# Side-chain substitutions in a nanobody against a YlxR domain-containing protein

A surface rich in arginine and lysine, interrupted by nonpolar side chains and exposed backbone, poses a mixed chemical problem: a binder must accommodate long, positively charged groups while fitting closely enough to exclude water. Such a site is presented by the target here, a YlxR domain-containing protein from Actinomycetes. All structures and binding effects described are computed, not measured.

Target sequence: MRFVAIESSPDQFTAVPDPARKRPGRGAHLHPDPACLVLAERKRAFGRALRLTGVFDSGPLAEVIAAVGTSQ

Starting nanobody sequence: QVQLVESGGGLVQAGGSLRLSCAASGSIDGDPDMGWYRQAPGKQRELVAVIVFFGLTSYADSVEGRSTISSDNAKNTVYLQLSSLKPEDTAVYYCNARILIDDDDDDYDDYWGQGTQVTVSS

Structure prediction before any mutation:
Amino acid sequence: MRFVAIESSPDQFTAVPDPARKRPGRGAHLHPDPACLVLAERKRAFGRALRLTGVFDSGPLAEVIAAVGTSQ
Amino acid sequence: QVQLVESGGGLVQAGGSLRLSCAASGSIDGDPDMGWYRQAPGKQRELVAVIVFFGLTSYADSVEGRSTISSDNAKNTVYLQLSSLKPEDTAVYYCNARILIDDDDDDYDDYWGQGTQVTVSS
Repeated sequence: MRFVAIESSPDQFTAVPDPARKRPGRGAHLHPDPACLVLAERKRAFGRALRLTGVFDSGPLAEVIAAVGTSQ
Repeated sequence: QVQLVESGGGLVQAGGSLRLSCAASGSIDGDPDMGWYRQAPGKQRELVAVIVFFGLTSYADSVEGRSTISSDNAKNTVYLQLSSLKPEDTAVYYCNARILIDDDDDDYDDYWGQGTQVTVSS
């Protein structure tokens, strides 16, 4: 799952899904698995992978991953 | 101390492919984030790709879709597969290991290899 970090305020980022590469910013990829998302949050991996300093809101990713889990 | 040794560089024709390898050795206190950077003559070093140990990856726009970063944790080795190479990809490619000292993301130890030359001819 491709996403980008969108800066909402100084050192505040939102991880937004962007499969079509329509948003500015460095792209990142996470396996669309709840366990991978939990690890990324617990290990504060978003900033490390994107080489950004700040706090990340991963809510938009959680919504996409939940939708995948309900798909048959 | 962490030591990084890059390999796999060389001369390749445009449209070709290369796989770069980065072997990490020495004392490692934790799971490093691994990355590839490159520096062309007269330019600043730029990020190419990063991999976190559980498989979160990121790529620079210039190489996304043409590169794949992967790891073999059993060998402490990270790979960068480059394809559809262009003369603009000519650079020294550096491996980076970033070891988190503090979980608050403010303190890192950065380790660098000596680099491997990639030259893409037209």

Numbering is sequential along each chain and follows no antibody scheme. Each step compares a variant with the reference, the best design so far. Substitutions are always in the binder, whose variable loops are CDR1, CDR2 and CDR3.

## 1. Phe53 to Pro and Phe54 to Ala

In CDR2, Phe53 rests against target Lys43, and Phe54 against target Leu39, Ala40 and Ala45. The variant is predicted to bind better and becomes the reference.

Pro53 reaches target Arg48 as well as Lys43, while Ala54 retains target Leu39 and Ala40. Binder Asp31 gains a salt bridge to target Lys43, and both Asp31 and Val52 engage target Arg48. Some contacts disappear, including the backbone hydrogen bond from binder Tyr59 to target Gly27. Smaller side chains may let the loop settle against the target helices, though neither substitution is tested alone.

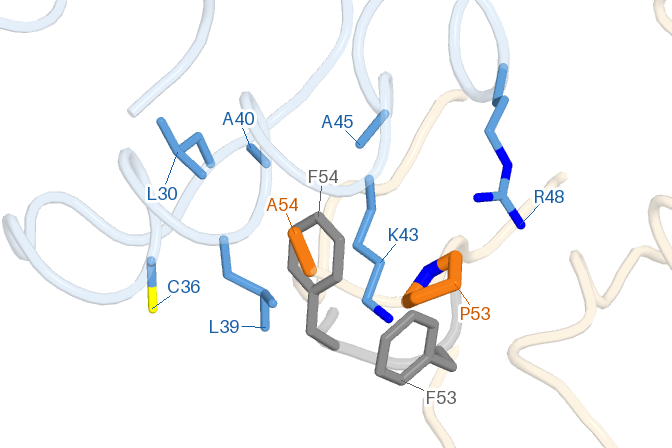
Phe53 to Pro and Phe54 to Ala, with old side chains in gray, new ones in orange, and target residues including Leu39, Ala40, Lys43 and Arg48 in blue. These views use one predicted model apiece and draw its polar contacts as dashes; some don't hold up in repeat predictions, and the text doesn't count them.

## 2. Tyr59 to Trp and Asp103 to Leu

Tyr59 in CDR2 lies against target His29, and Asp103 in CDR3 grazes target Arg44. According to the prediction, the variant binds about as well as the reference, which is kept.

Trp59 spreads across target Arg2, Gly27, Ala28 and His29 and restores the backbone bond to Gly27. Leu103 remains peripheral. Binder Asp31 loses its bonds to target Lys43 and Arg48, so gains and losses may cancel.

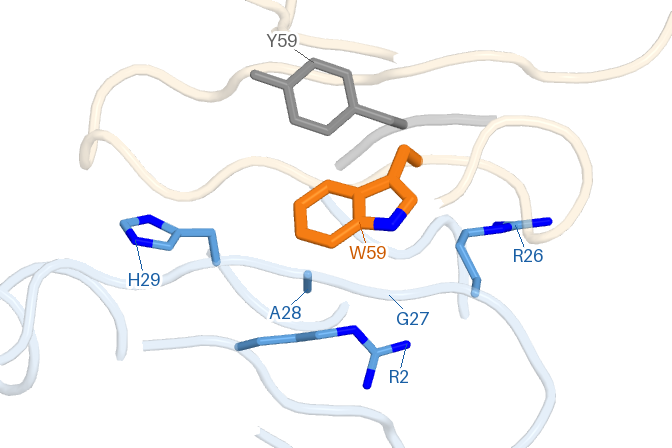
Tyr59 to Trp beside target Arg2, Gly27, Ala28 and His29.

## 3. Leu56 to Asn and Ser58 to Gly

In CDR2, Leu56 sits among target Phe3, Leu30, Ala45, Phe46 and Ala49. Ser58 hydrogen-bonds to the backbone of target Gly27 and touches Ala28. Were the binder to take on these substitutions, the predicted result would be a large loss of binding.

The variant cannot be placed reliably on the target. A polar amide probably suits the hydrophobic patch poorly, and glycine removes a bonding hydroxyl, so either could contribute.

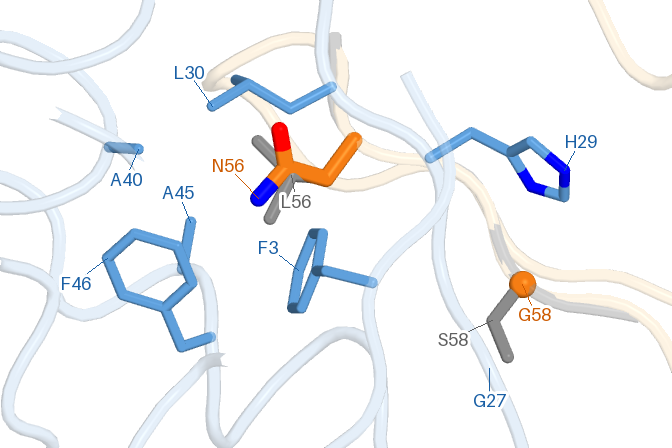
Leu56 to Asn and Ser58 to Gly, overlaid on the earlier design's pose, near target Phe3, Gly27, Leu30 and Phe46.

## 4. Ser58 to Asp and Asp103 to Phe

Ser58 adjoins target Gly27 and Ala28, whereas Asp103 only skims target Arg44. With the binder modified at both positions, its computed affinity falls sharply.

No dependable binding geometry emerges. Aspartate cannot donate a hydrogen bond as the serine hydroxyl can, and its charge may be costly against backbone, although Phe103 could share responsibility.

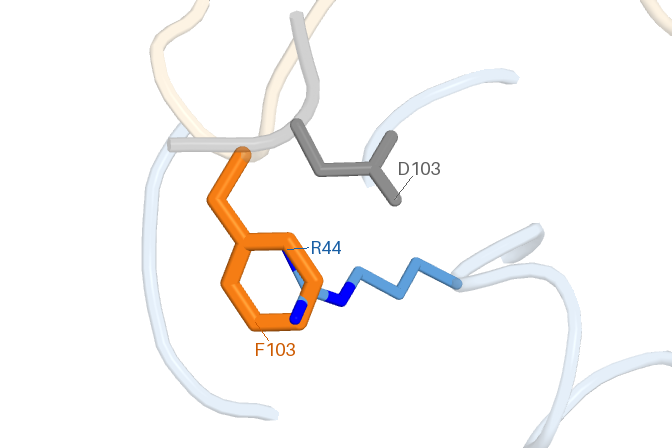
Asp103 to Phe, overlaid on the earlier design's pose, near target Arg44.

## 5. Asp31 to Phe and Gly55 to Asp

Asp31 in CDR1 forms a salt bridge with target Lys43 and a backbone hydrogen bond to target Arg48. Gly55 in CDR2 brushes target His29. Under this variant, the interaction is expected to be essentially unaffected, and the reference stands.

Phe31 keeps the backbone bond and leans against target Lys43, while Asp55 makes little contact. Nonpolar contact with the lysine chain, or the new negative charge, may offset the lost salt bridge.

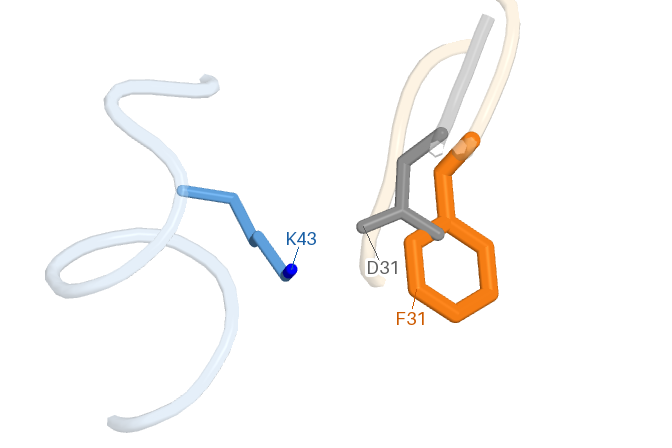
Asp31 to Phe beside target Lys43.

## 6. Val52 to Phe and Ser58 to Leu

Val52 in CDR2 fits against target Ala45, Arg48 and Ala49, and Ser58 against target Gly27 and Ala28. Engineered into the reference, these substitutions greatly loosen predicted binding.

The bound arrangement is uncertain. Both add bulk opposite alanines and backbone, which can hardly move aside, so crowding is plausible.

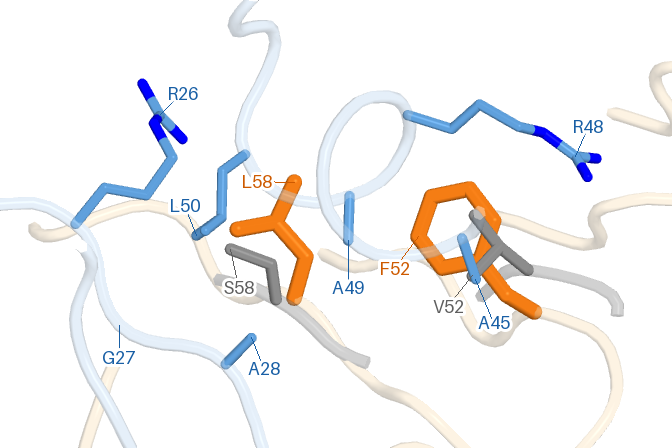
Val52 to Phe and Ser58 to Leu near target Gly27, Ala28, Ala45 and Ala49.

## 7. Asp31 to Asn and Ser58 to Thr

Asp31 pairs with target Lys43, and Ser58 bonds to target Gly27. The variant is predicted to bind far worse.

Its contacts cannot be assigned reliably. Because position 31 loses its charge without a net penalty in step 5, suspicion falls on Thr58. Threonine keeps the hydroxyl, but its extra methyl group may not fit.

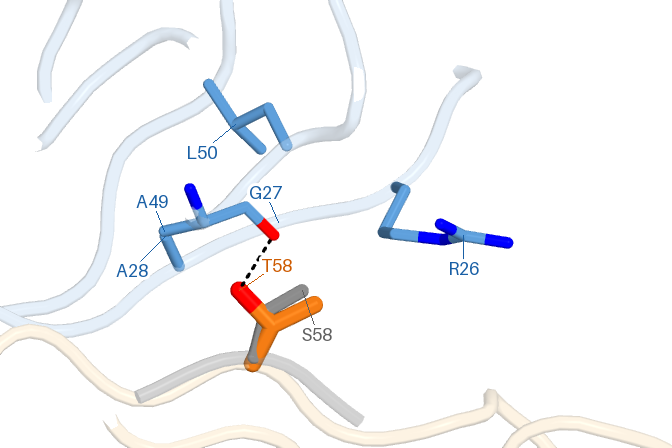
Ser58 to Thr near target Arg26, Gly27, Ala28 and Ala49.

## 8. Asn96 to Asp and Arg98 to Gln

In CDR3, Asn96 lightly contacts target Arg51, and Arg98 holds its positive charge near that same arginine. According to the prediction, the variant binds worse than the reference.

No trustworthy pose results. Relieving repulsion and adding an acid would ordinarily seem helpful, so the contacts do not explain this outcome.

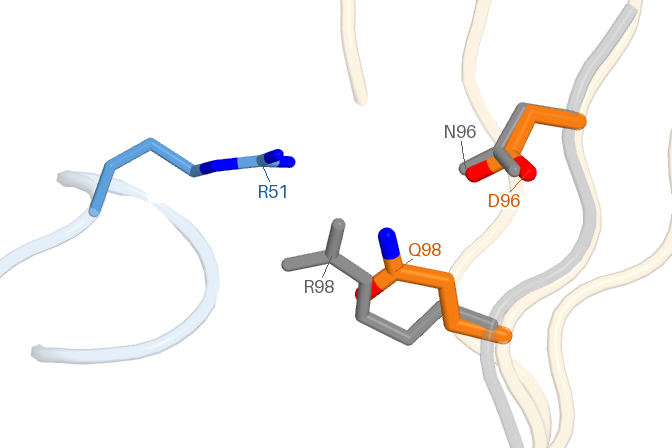
Asn96 to Asp and Arg98 to Gln beside target Arg51.

## 9. Val52 to Asn and Ser58 to Asn

Val52 covers target Ala45 and Ala49, while Ser58 meets the backbone of target Gly27. Were the binder to adopt both asparagines, a large loss of binding would be expected.

The model finds no convincing placement. Asn52 would put a polar group on a nonpolar surface, and Asn58 may be too large for the serine's space.

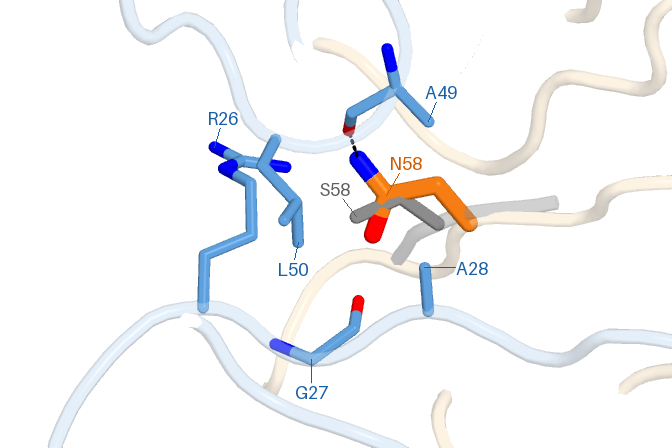
Ser58 to Asn near target Arg26, Gly27, Ala28 and Leu50.

## 10. Val52 to Phe and Thr57 to Ile

Val52 faces the helix bearing target Ala45 and Ala49. Thr57 in CDR2 pairs backbone to backbone with target His29. When the binder is modified in this way, its predicted affinity falls steeply.

The pose is unresolved. Phe52 recurs from step 6, consistent with crowding, but an effect of Ile57 cannot be excluded.

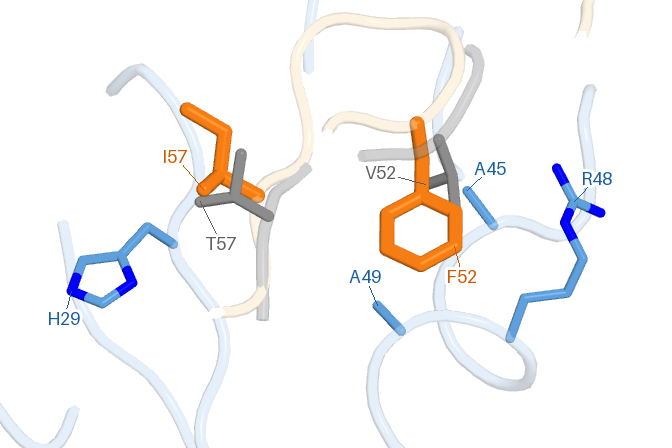
Val52 to Phe and Thr57 to Ile near target His29, Ala45, Arg48 and Ala49.

## 11. Pro53 to Asp and Arg98 to Ile

Pro53 touches target Lys43 and Arg48, and Arg98 lies near target Arg51. Under this variant, the modelled interaction is strongly disfavoured.

No reliable complex forms in the model, despite the apparently better charge match. Proline's rigidity, or a structural role of Arg98, may matter more than charge.

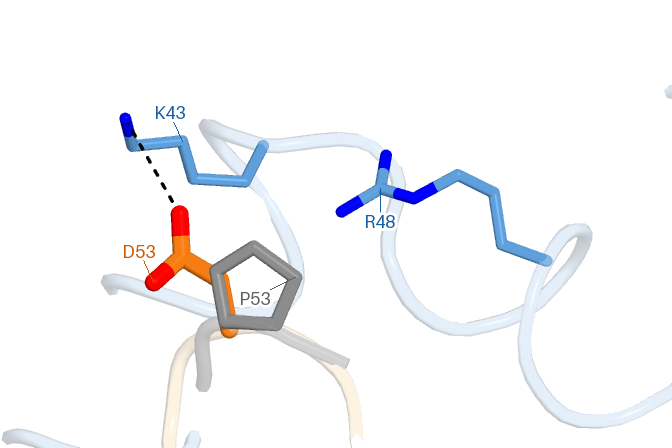
Pro53 to Asp beside target Lys43 and Arg48.

## 12. Gly55 to Asp and Tyr59 to Trp

Gly55 and Tyr59 both meet target His29, the glycine only marginally. Engineered into the reference, which still dates from step 1, the pair tightens predicted binding and is carried forward.

Trp59 again covers target Arg2, Gly27, Ala28 and His29 and makes the backbone bond to Gly27. Asp55 sits at the edge of target His29 and His31. The broad indole ring probably extends the interface, this time with the bonds of binder Asp31 intact. Each substitution appears earlier in a neutral pair (steps 2 and 5), so neither earns sole credit.

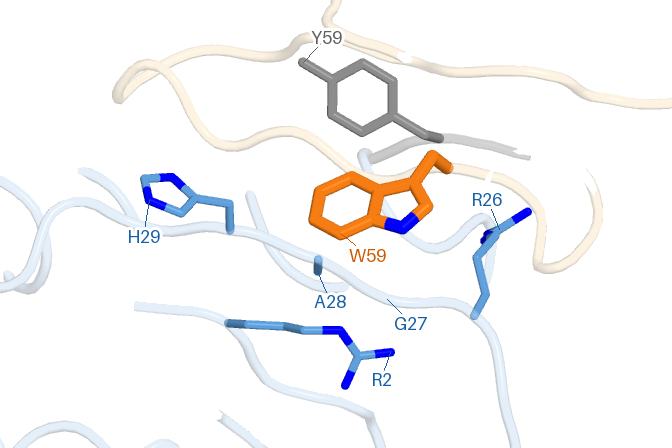
Tyr59 to Trp with target Arg2, Arg26, Gly27, Ala28 and His29.

## 13. Asp33 to Glu and Arg98 to Leu

Asp33 in CDR1 forms a salt bridge with target Arg48, and Arg98 neighbours target Arg51. The variant is computed to bind far worse than the new reference.

Glu33 bridges to both target arginines, and Leu98 makes faint contact with target Arg51. These apparently favourable contacts leave the loss unexplained, though replacing Arg98 is a feature shared with steps 8 and 11.

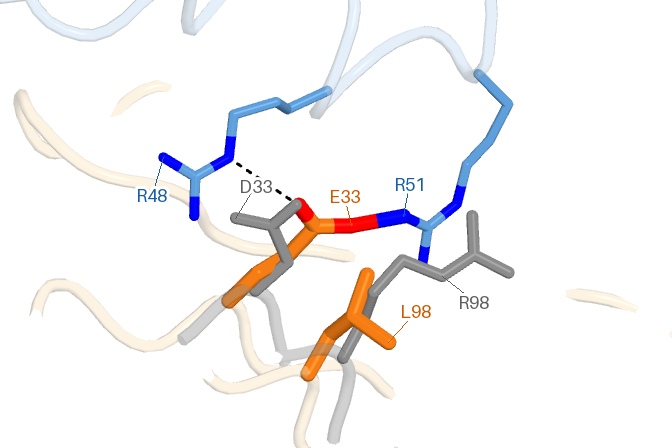
Asp33 to Glu and Arg98 to Leu beside target Arg48 and Arg51.

## 14. Leu100 to Phe and Asp104 to Ser

Neither CDR3 residue makes lasting contact with the target. According to the prediction, the variant binds better than the reference and replaces it.

Phe100 lies against target Arg48, and Ser104 grazes target Arg44. New salt bridges link binder Asp33 to target Arg51 and binder Asp105 to target Arg44. Aromatic rings suit arginine's flat, charged group, and a loop adjustment may align the acids, but the two substitutions' contributions are not separated.

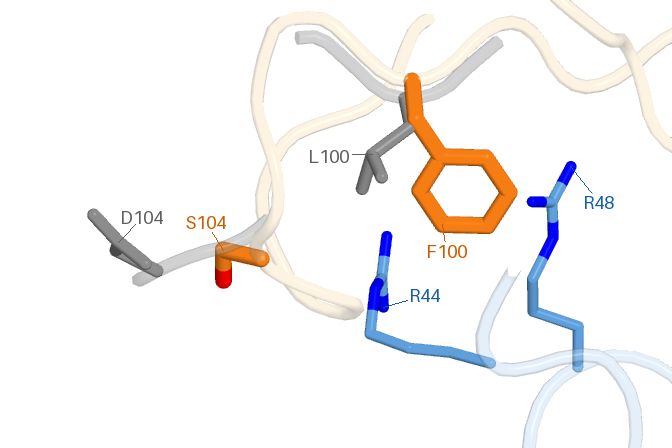
Leu100 to Phe and Asp104 to Ser near target Arg44 and Arg48.

## 15. Thr57 to Asn and Arg98 to Asp

Thr57 shares a backbone hydrogen bond with target His29, and Arg98 remains close to target Arg51. Were the binder to take on this pair, the predicted result would be much weaker binding.

The variant has no well-defined pose. Asparagine favours extended backbone less than threonine does, which may disturb the pairing. Even an opposite charge at position 98 fails to compensate, and may itself be harmful.

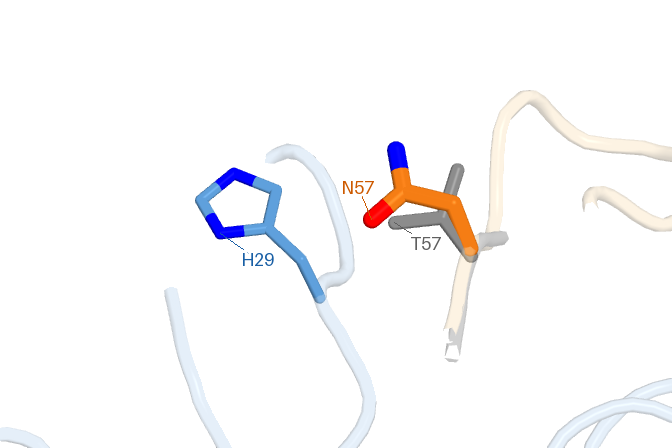
Thr57 to Asn beside target His29.

## 16. Val52 to Leu and Asp105 to Gly

Val52 contacts target Ala45, Arg48 and Ala49, while Asp105 in CDR3 pairs with target Arg44. Through these substitutions, the binder's modelled affinity falls markedly.

Leu52 keeps the same partners, but Gly105 loses the salt bridge. Despite some new CDR2 contacts, binder Asp31 and Pro53 release target Arg48, and binder Asp33 releases target Arg51. The longer leucine may displace its neighbours, compounding the loss of the acid.

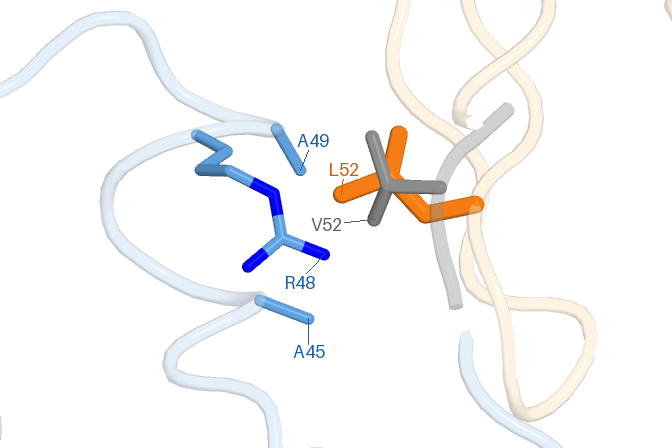
Val52 to Leu near target Ala45, Arg48 and Ala49.

## 17. Asp55 to Leu and Ser104 to Gln

In the current reference, Asp55 hydrogen-bonds to target His31, and Ser104 brushes target Arg44. Under this variant, the interaction is predicted to be disfavoured, and the reference is retained.

Leu55 instead contacts target Leu39, Lys43 and Ala45, while Gln104 stays peripheral. Binder Leu47 and Val50 gain contacts, but Asp31 loses its bonds and Asp33 its bridge to target Arg51. The added nonpolar contact apparently does not repay the polar losses.

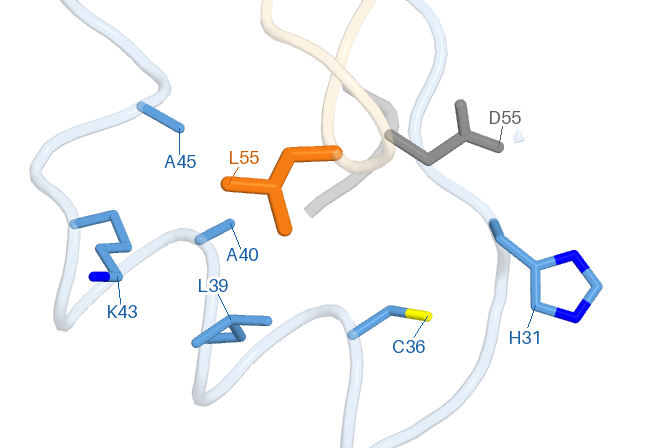
Asp55 to Leu near target His31, Leu39, Lys43 and Ala45.

## The resulting design and the target's preferences

The best design is that of step 14, predicted to bind far better than the start. It carries Phe53 to Pro, Phe54 to Ala, Gly55 to Asp, Tyr59 to Trp, Leu100 to Phe and Asp104 to Ser.

Final sequence: QVQLVESGGGLVQAGGSLRLSCAASGSIDGDPDMGWYRQAPGKQRELVAVIVPADLTSWADSVEGRSTISSDNAKNTVYLQLSSLKPEDTAVYYCNARIFIDDSDDDYDDYWGQGTQVTVSS

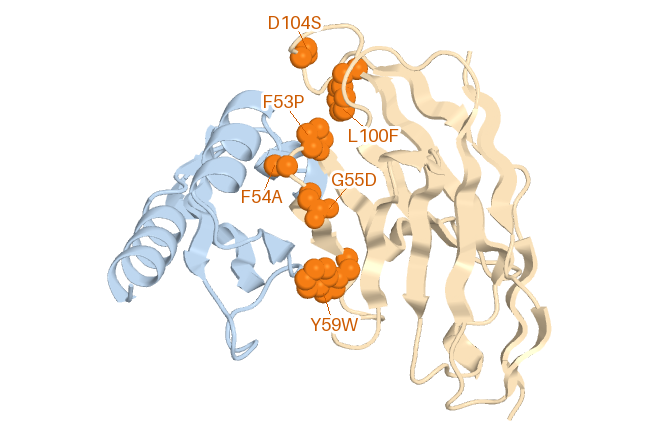
The whole final complex, with the target in pale blue, the binder in pale orange and side chains that differ from the start as orange spheres.

Because substitutions come in pairs, preferences at single positions are inferences. The predictions favour a closely fitted CDR2, with Leu56 in the hydrophobic patch around target Phe3, Leu30 and Phe46, and compact Val52, Pro53 and Ala54 against the helices. Binder Thr57, a small Ser58 and a broad aromatic Trp59 follow the target backbone from Gly27 to His29, and Asp55 bonds to target His31.

Around this core, they favour acids placed to meet specific basic groups: Asp31 with target Lys43, Asp33 with target Arg48 and Arg51, framework Glu64 with target Arg2 and Arg21, and Asp105 with target Arg44. An aromatic ring at position 100 also suits target Arg48.

They argue against larger or polar residues at binder position 52, a polar residue at 56, and replacing Thr57 or Ser58. They also favour keeping Arg98 despite its like-charged neighbour, since every variant lacking it is predicted to bind worse. Charge matching alone is therefore a poor guide on this target, and is best pursued where it leaves the CDR2 fit and the existing salt bridges intact.